# Designing a nanobody against a Knr4/Smi1-like protein

How does a binder grip a surface made mostly of loops, where acidic side chains lie among aromatic and aliphatic ones? Nonpolar groups benefit from being covered, but a carboxylate that loses its water needs a polar partner. This is the problem posed by a site on a Knr4/Smi1-like domain-containing protein from Actinomycetes.

Target sequence: MTAYDVARLLPAIPDLRALCRTLAALDVVLDPDSDVRYHLYDTEWAPGEELASMYDGAGNEYSVVFTAAGAFVRGFDHESSMSPYASDDDKPWPGVVDSVPDVFRACVEEPAFCDDLVPRVTVCLWREHGDSAWRHGDIAFPEGDEDGADWMFALLTAGTPEAFQDWAQDYYGEPVDLDAVRHFYAGRPLTADVVTALNPAVTPAAIADELAALGHPVR

Starting nanobody (VHH): EVQLVESGGGVVQPGGSLRLSCAASGFTFDDYIMYWYRQAAGIERELIAAILLSGKTYYVDSVKGRFTISRDNSENTMYLQMNSLRAEDTGLYYCARVDFLVVGGGLQPLRRSWGQGTLVTVSS

Computed backbone of the complex, before any changes:
């Protein structure tokens, strides 16, 4: 499964934004004291722009930038043969970023998404407001190797509380209450019961400011 | 406390030059990528230049060859030398820093910290 499959399966921009916020909010509750979380959401990336991030701690990442024009997505699987570092010239794999529209070109060239101006990218998708589908480049995928899109974006393409529960139980090594995950996916405000069900060591008061800052209801 | 203070803006004729400064405090200046943005009236704030940790520089096409970004780590100050100024360069100029978390494979970008801006007006 490649960027082409992810483009067919990703939700539309409003649902994707809500999902990205939900993933970050759940990680705040499940990992309240960490300096390093798997999912992050920043509502003030730039004026009128928001950033959803994933970092797995092993050099793989994605970014979703929500802009006035729509949304831009990049993913980087550092072990993919499609990595710029697997090439002789440190350039993105042919087709991955070549056809990105001008309204998103600044996201491709963003220095924070590059190592010394070499883009960290194996997957690139975009969608303007009004588009009926996510778009991608024209890519000749290498035999036997893929761009990492299937595993990096698995929670976004599934879009279900069950997918998050399964991932989180493996990642955190603890049981994760499914009804509490569903509460967050439904966009419902915090309650003490839901927070306790996810993490008995945490109160709503301890995390309310952080959840409000990323845009999750905290009443 | 991260603080960024821009200065050096003013009124200049087309073809003129200005040098902007961004004084930084509250962080280890030389550990961060530093950025210049500008905002013209009625337009979104746009990235125009950046200086990387390696000392490599980035410029958008509209300013390449006319603007030069530099940094003085001993003074905790970034500069933007603007030459051959045009009417379309008029706007509020911001310096910025990207906040990062340290992760196992590198740095995870978060939000930007912004200055207050300094106004550049290019008019005859």
């Amino acid at each position: 499964m490649t960027a082409y499959d992810v483009a067919r399966l990703l939700p539309a921009i409003p649902d994707l934004r809500a999902l990205c916020r939900t993933l970050a909010a759940l990680d705040v509750v499940l990992d309240p004291d960490s300096d390093v979380r798997y999912h992050l959401y920043d509502t003030e990336w730039a004026p009128g722009e928001e950033l959803a991030s994933m970092y797995d701690g092993a050099g793989n990442e994605y970014s979703v930038v929500f802009t006035a024009a729509g949304a831009f997505v990049r993913g980087f699987d550092h072990e993919s043969s499609m990595s710029p570092y697997a090439s002789d010239d440190d350039k993105p794999w042919p087709g991955v970023v070549d056809s990105v529209p001008d309204v998103f070109r600044a996201c491709v060239e963003e220095p924070a998404f590059c190592d010394d101006l070499v883009p960290r990218v194996t997957v690139c998708l975009w969608r303007e407001h009004g588009d009926s589908a996510w778009r991608h480049g024209d890519i000749a995928f290498p035999e036997g190797d893929e761009d990492g899109a299937d595993w990096m974006f698995a929670l976004l393409t599934a879009g279900t509380p069950e997918a998050f529960q399964d991932w989180a139980q493996d990642y955190y090594g603890e049981p994760v209450d499914l009804d509490a995950v569903r509460h967050f996916y439904a966009g419902r405000p915090l309650t003490a019961d839901v927070v306790t069900a996810l993490n008995p060591a945490v109160t709503p008061a301890a995390i309310a400011d952080e959840l409000a800052a990323l845009g999750h209801p905290v009443r | 406390e991260v603080q960024l203070v821009e200065s050096g803006g003013g009124v200049v004729q087309p073809g003129g030059s200005l040098r902007l400064s961004c004084a930084a405090s509250g962080f280890t200046f030389d550990d961060y990528i530093m950025y210049w943005y500008r905002q013209a009236a009625g337009i979104e704030r746009e990235l125009i230049a950046a200086i990387l940790l390696s000392g490599k520089t980035y410029y958008v096409d509209s300013v390449k060859g006319r603007f030069t970004i530099s940094r003085d780590n001993s003074e905790n100050t970034m500069y933007l030398q603007m030459n051959s100024l045009r009417a379309e360069d008029t706007g509020l100029y911001y310096c910025a820093r990207v906040d990062f978390l340290v992760v196992g494979g590198g740095l995870q970008p978060l939000r930007r910290s912004w200055g207050q801006g300094t106004l550049v007006t290019v008019s005859s």

All structures and outcomes here are computed by a structure prediction model, so real binding may differ. Residues are numbered sequentially along each chain, without an antibody numbering scheme. Each step makes substitutions in the template, the best binder so far, and is compared with it.

1. What does Y58R + L101F + R112Y do to the starting design? Predicted affinity falls sharply. In the template, Y58 in CDR2 hydrogen-bonds to target E109, while in CDR3, L101 rests on target D35 and R112 forms a salt bridge with target E110. The variant cannot be placed reliably, so its contacts are unknown and no single substitution can be blamed.

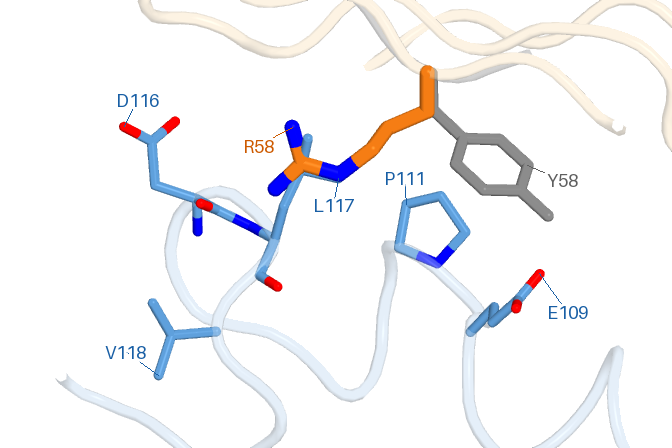
Y58R laid onto the earlier pose near target E109, P111 and L117, with the old side chain gray, the new one orange and target residues blue. Each close-up shows one of several predicted models, with close polar atoms joined by dashes; the text goes by what most predictions agree on, which may be fewer bonds.

2. How does K56R + Q108G + L110A fare? The modelled interface deteriorates. R56 in CDR2 gains a salt bridge with target D116. In CDR3, however, Q108 lies against target L40 and Y55, whereas glycine only grazes Y55, and position 110 trades target L40 for W45. Binder V98 and P109 also lose W45, so the lost packing may outweigh the new charge pair.

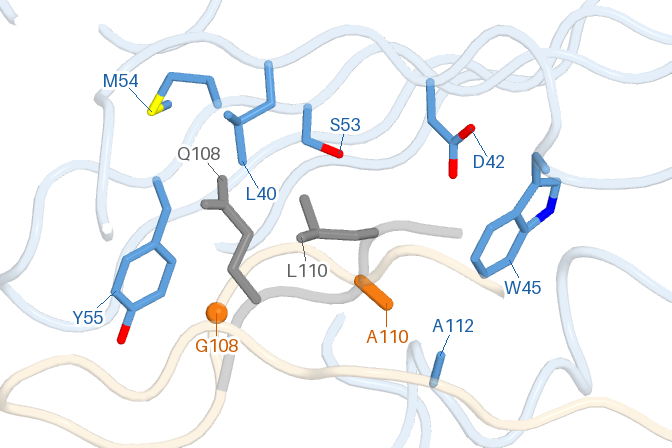
Q108G + L110A with target L40, W45 and Y55.

3. Is Y35S + A50F + P109L more or less likely to bind? By the model, it is far less likely, and no dependable pose emerges. In the template, Y35 in CDR1 hydrogen-bonds to target E110 and joins A50 of CDR2 against target P111, while P109 in CDR3 meets target W45 and F113. Resizing all three side chains plausibly spoils a close fit.

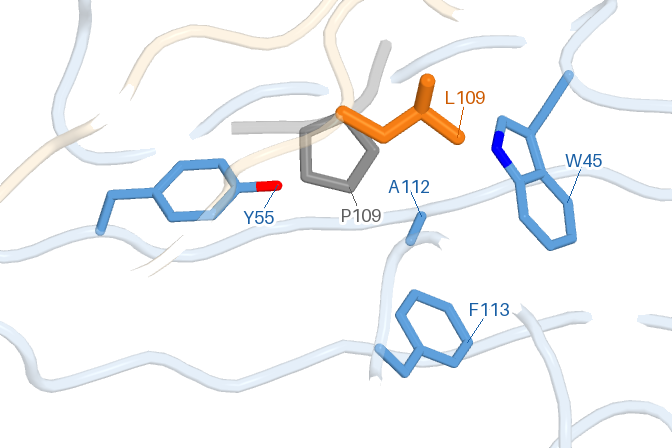
P109L with target W45, Y55, A112 and F113.

4. What follows from S54G + K56T + R111M? Predicted affinity falls steeply. The template holds target D116 through a hydrogen bond from S54 and packing from K56, and the backbone of R111 in CDR3 bonds to target D42. Removing a hydroxyl and two positive charges probably suits this acidic surface poorly, though the variant's placement is too uncertain to show it.

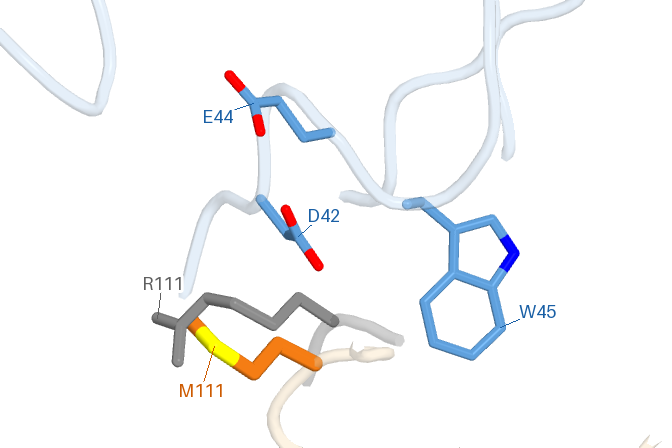
R111M with target D42, E44 and W45.

5. Where does L52F + K56R + G104N lead? The modelled interface improves, and this variant becomes the template. In CDR2, F52 keeps leucine's contacts with target D116 and L117, and its broader ring also reaches P111 and C114. In CDR3, where glycine had no steady partner, N104 touches target G57 and makes a backbone hydrogen bond to target Y55. R56 lies against target D116, as lysine did. The added contacts probably help, but this step cannot divide the credit.

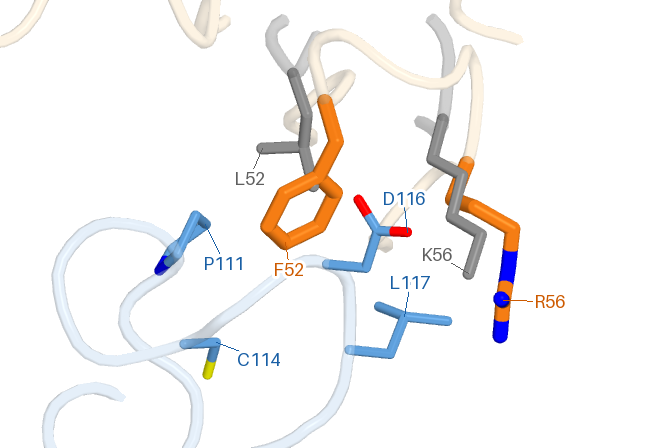
L52F + K56R with target P111, C114, D116 and L117.

6. What happens with R111Y alone? There is a large fall in predicted affinity. Binder R111 forms salt bridges with target D42 and E44, along with a backbone hydrogen bond to D42. Tyrosine keeps only the packing against D42, which suggests that a neutral ring cannot replace a positive group beside two carboxylates.

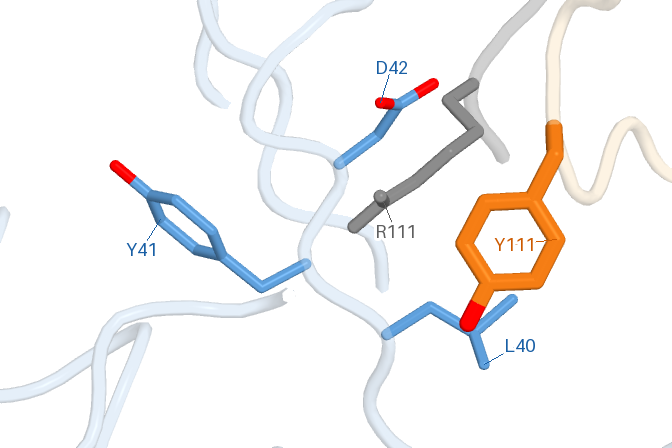
R111Y near target L40, Y41 and D42, with the old binder laid onto the new pose.

7. How does the reversion R56K compare? Predicted affinity rises, and lysine is carried forward. Both side chains sit against target D116, so the contacts do not explain the difference. The result does suggest that the gain in step 5 comes from its other substitutions.

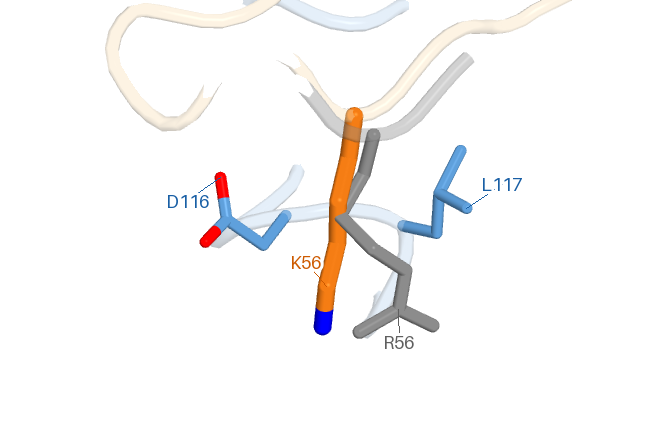
R56K with target D116 and L117.

8. What is the effect of K56R + V98L + P109R? The modelled interface deteriorates badly. In CDR3, L98 adds target W45 to valine's contact with target A112. But proline's fit against target W45, A112 and F113 disappears, and R109 merely brushes target L40. A long, charged chain seems ill suited to that nonpolar spot, although the return of R56 may also contribute.

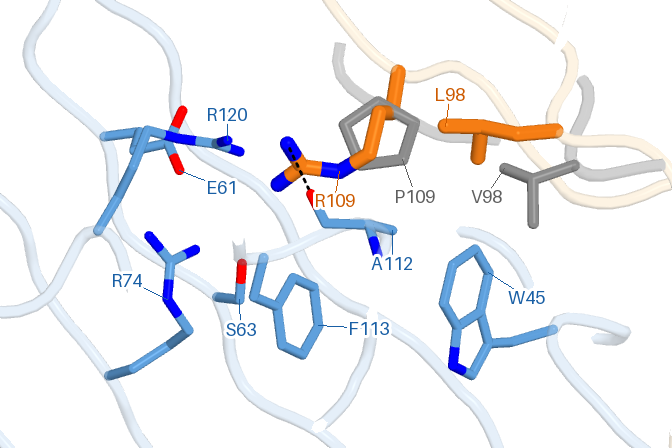
P109R + V98L with target W45, A112 and F113.

9. Which way does the reversion F52L move the design? It becomes much less likely to bind, by the model. Leucine still meets target D116 and L117 but gives up P111 and C114, and binder I33 loses target P111 too. This isolated substitution shows that phenylalanine matters to the prediction, probably because its ring covers more of the target loop.

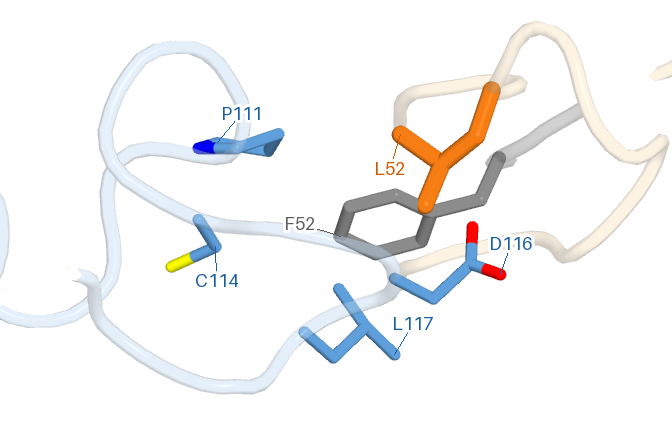
F52L with target P111, C114, D116 and L117.

10. What comes of K56R + Q108Y + P109Y? Predicted affinity falls a long way. Y108 gains a hydrogen bond to the backbone of target G57 but leaves target L40. Y109 bonds to target Y55 and A112 but gives up W45 and F113, while R56 stays against target D116. The new hydrogen bonds apparently fail to repay the lost nonpolar packing, though the effects are not separated.

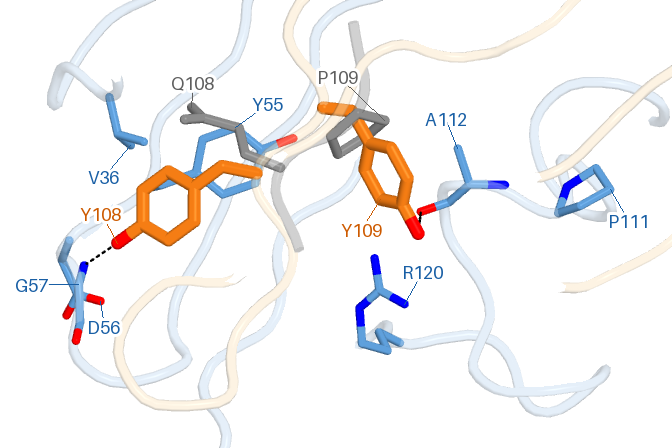
Q108Y + P109Y with target V36, Y55, G57 and A112.

11. How does the template respond to D30E + V98L + G105D? Its predicted affinity rises, and all three substitutions are kept. The longer L98 reaches target W45 as well as A112. Position 30 in CDR1 has no steady contact before or after, and D105 in CDR3 loses glycine's faint touch on target Y55. Leucine's packing is a plausible cause, but it is not isolated, and some contacts vanish, including that of binder P109 with target F113.

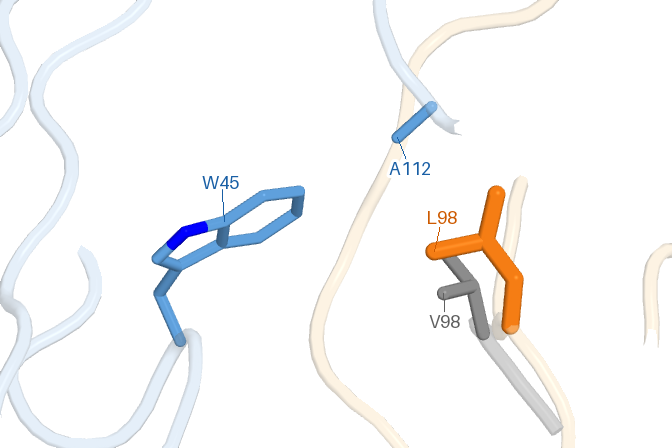
V98L with target W45 and A112.

12. What does Y35P bring? The modelled interface deteriorates severely. Proline still touches target P111 but has no hydroxyl to bond with target E110. The pose shifts, and framework Y37 takes up a bond to that glutamate while losing target P47. Tyrosine at position 35 therefore seems to help set the binder's orientation.

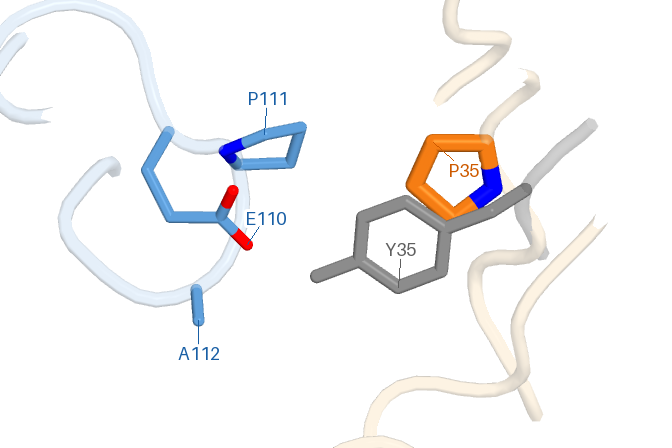
Y35P with target E110, P111 and A112.

13. What difference does R111K make? By the model, binding becomes far less likely. Arginine lies along target D42, E44 and W45 and forms salt bridges with both acids, whereas lysine only rests against D42. Positive charge alone appears insufficient here, perhaps because it takes the broad guanidinium group to engage both carboxylates.

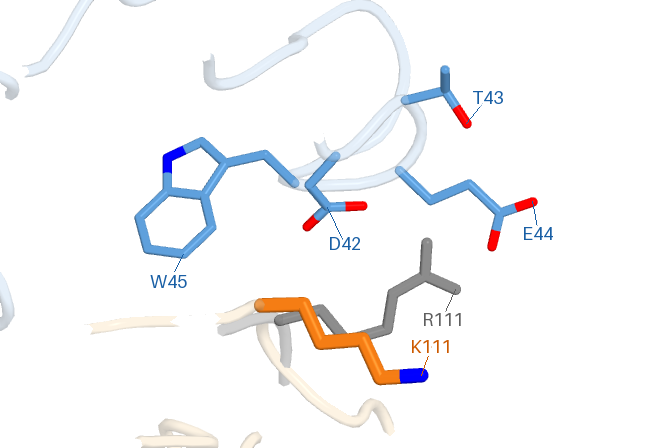
R111K with target D42, E44 and W45.

14. How does L101W + L107K + R112Y turn out? Predicted affinity falls heavily, and the model finds no trustworthy pose. In the template's CDR3, L101 covers target D35 and V36, L107 has no steady partner, and R112 engages target W45, A46 and E110. R112Y is shared with step 1, which makes it a suspect, but neither step tests it separately.

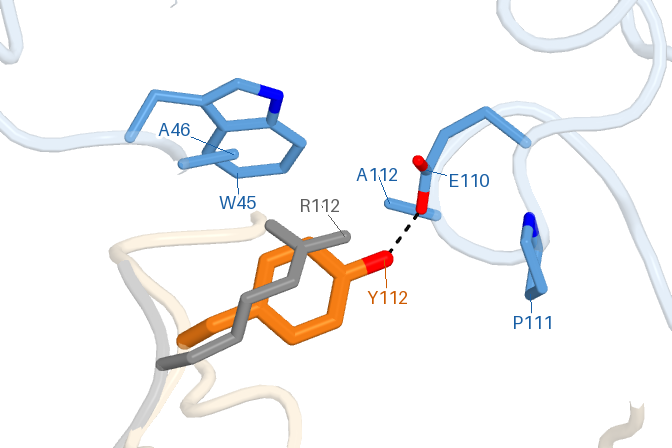
R112Y with target W45, A46 and E110.

15. What does R112Y do by itself? The modelled interface deteriorates greatly. Tyrosine still touches target W45 and hydrogen-bonds to target E110, but arginine's salt bridge and its bond to the W45 backbone are gone. Arginine probably works by linking these two parts of the site. Its loss could account for steps 1 and 14, without clearing their other substitutions.

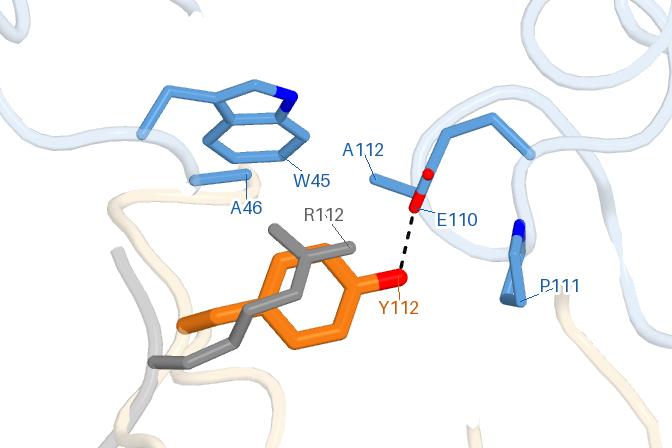
R112Y with target W45, A46, E110 and P111.

The best design overall is the template from step 11, which differs from the start by D30E + L52F + V98L + G104N + G105D. Its interface is modelled with confidence, and its predicted affinity is far above that of the starting nanobody.

Final sequence: EVQLVESGGGVVQPGGSLRLSCAASGFTFEDYIMYWYRQAAGIERELIAAIFLSGKTYYVDSVKGRFTISRDNSENTMYLQMNSLRAEDTGLYYCARLDFLVVNDGLQPLRRSWGQGTLVTVSS

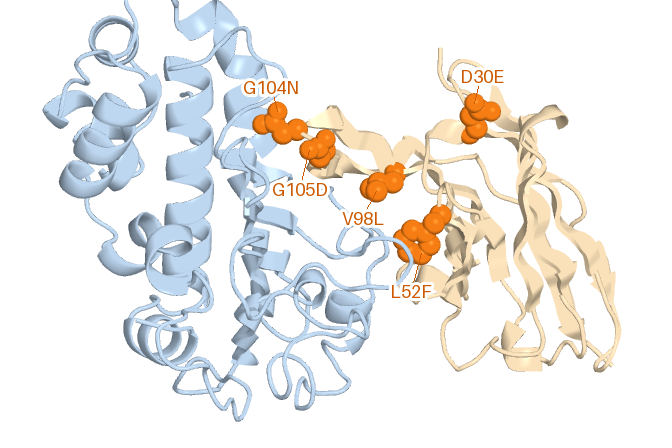
The whole final complex, with the target pale blue, the binder pale orange and side chains that differ from the start as orange spheres.

What does this target want from a binder? The predictions favor arginine at two CDR3 positions: R111 for target D42 and E44, and R112 for target E110 and the W45 backbone. They also favor aromatic side chains around target P111, with binder F52 covering the loop and binder Y35 bonding to target E110. At binder position 56, beside target D116, lysine is preferred to arginine.

Combined substitutions give more tentative support for nonpolar packing on target W45 by binder L98 and P109, and for the polar binder residues S54, N104 and Q108. The predictions argue against replacing either arginine with tyrosine, using lysine at 111, shrinking F52 to leucine or putting proline at 35. Every variant with a larger side chain at binder position 109 also fares poorly in the model, even when it adds hydrogen bonds.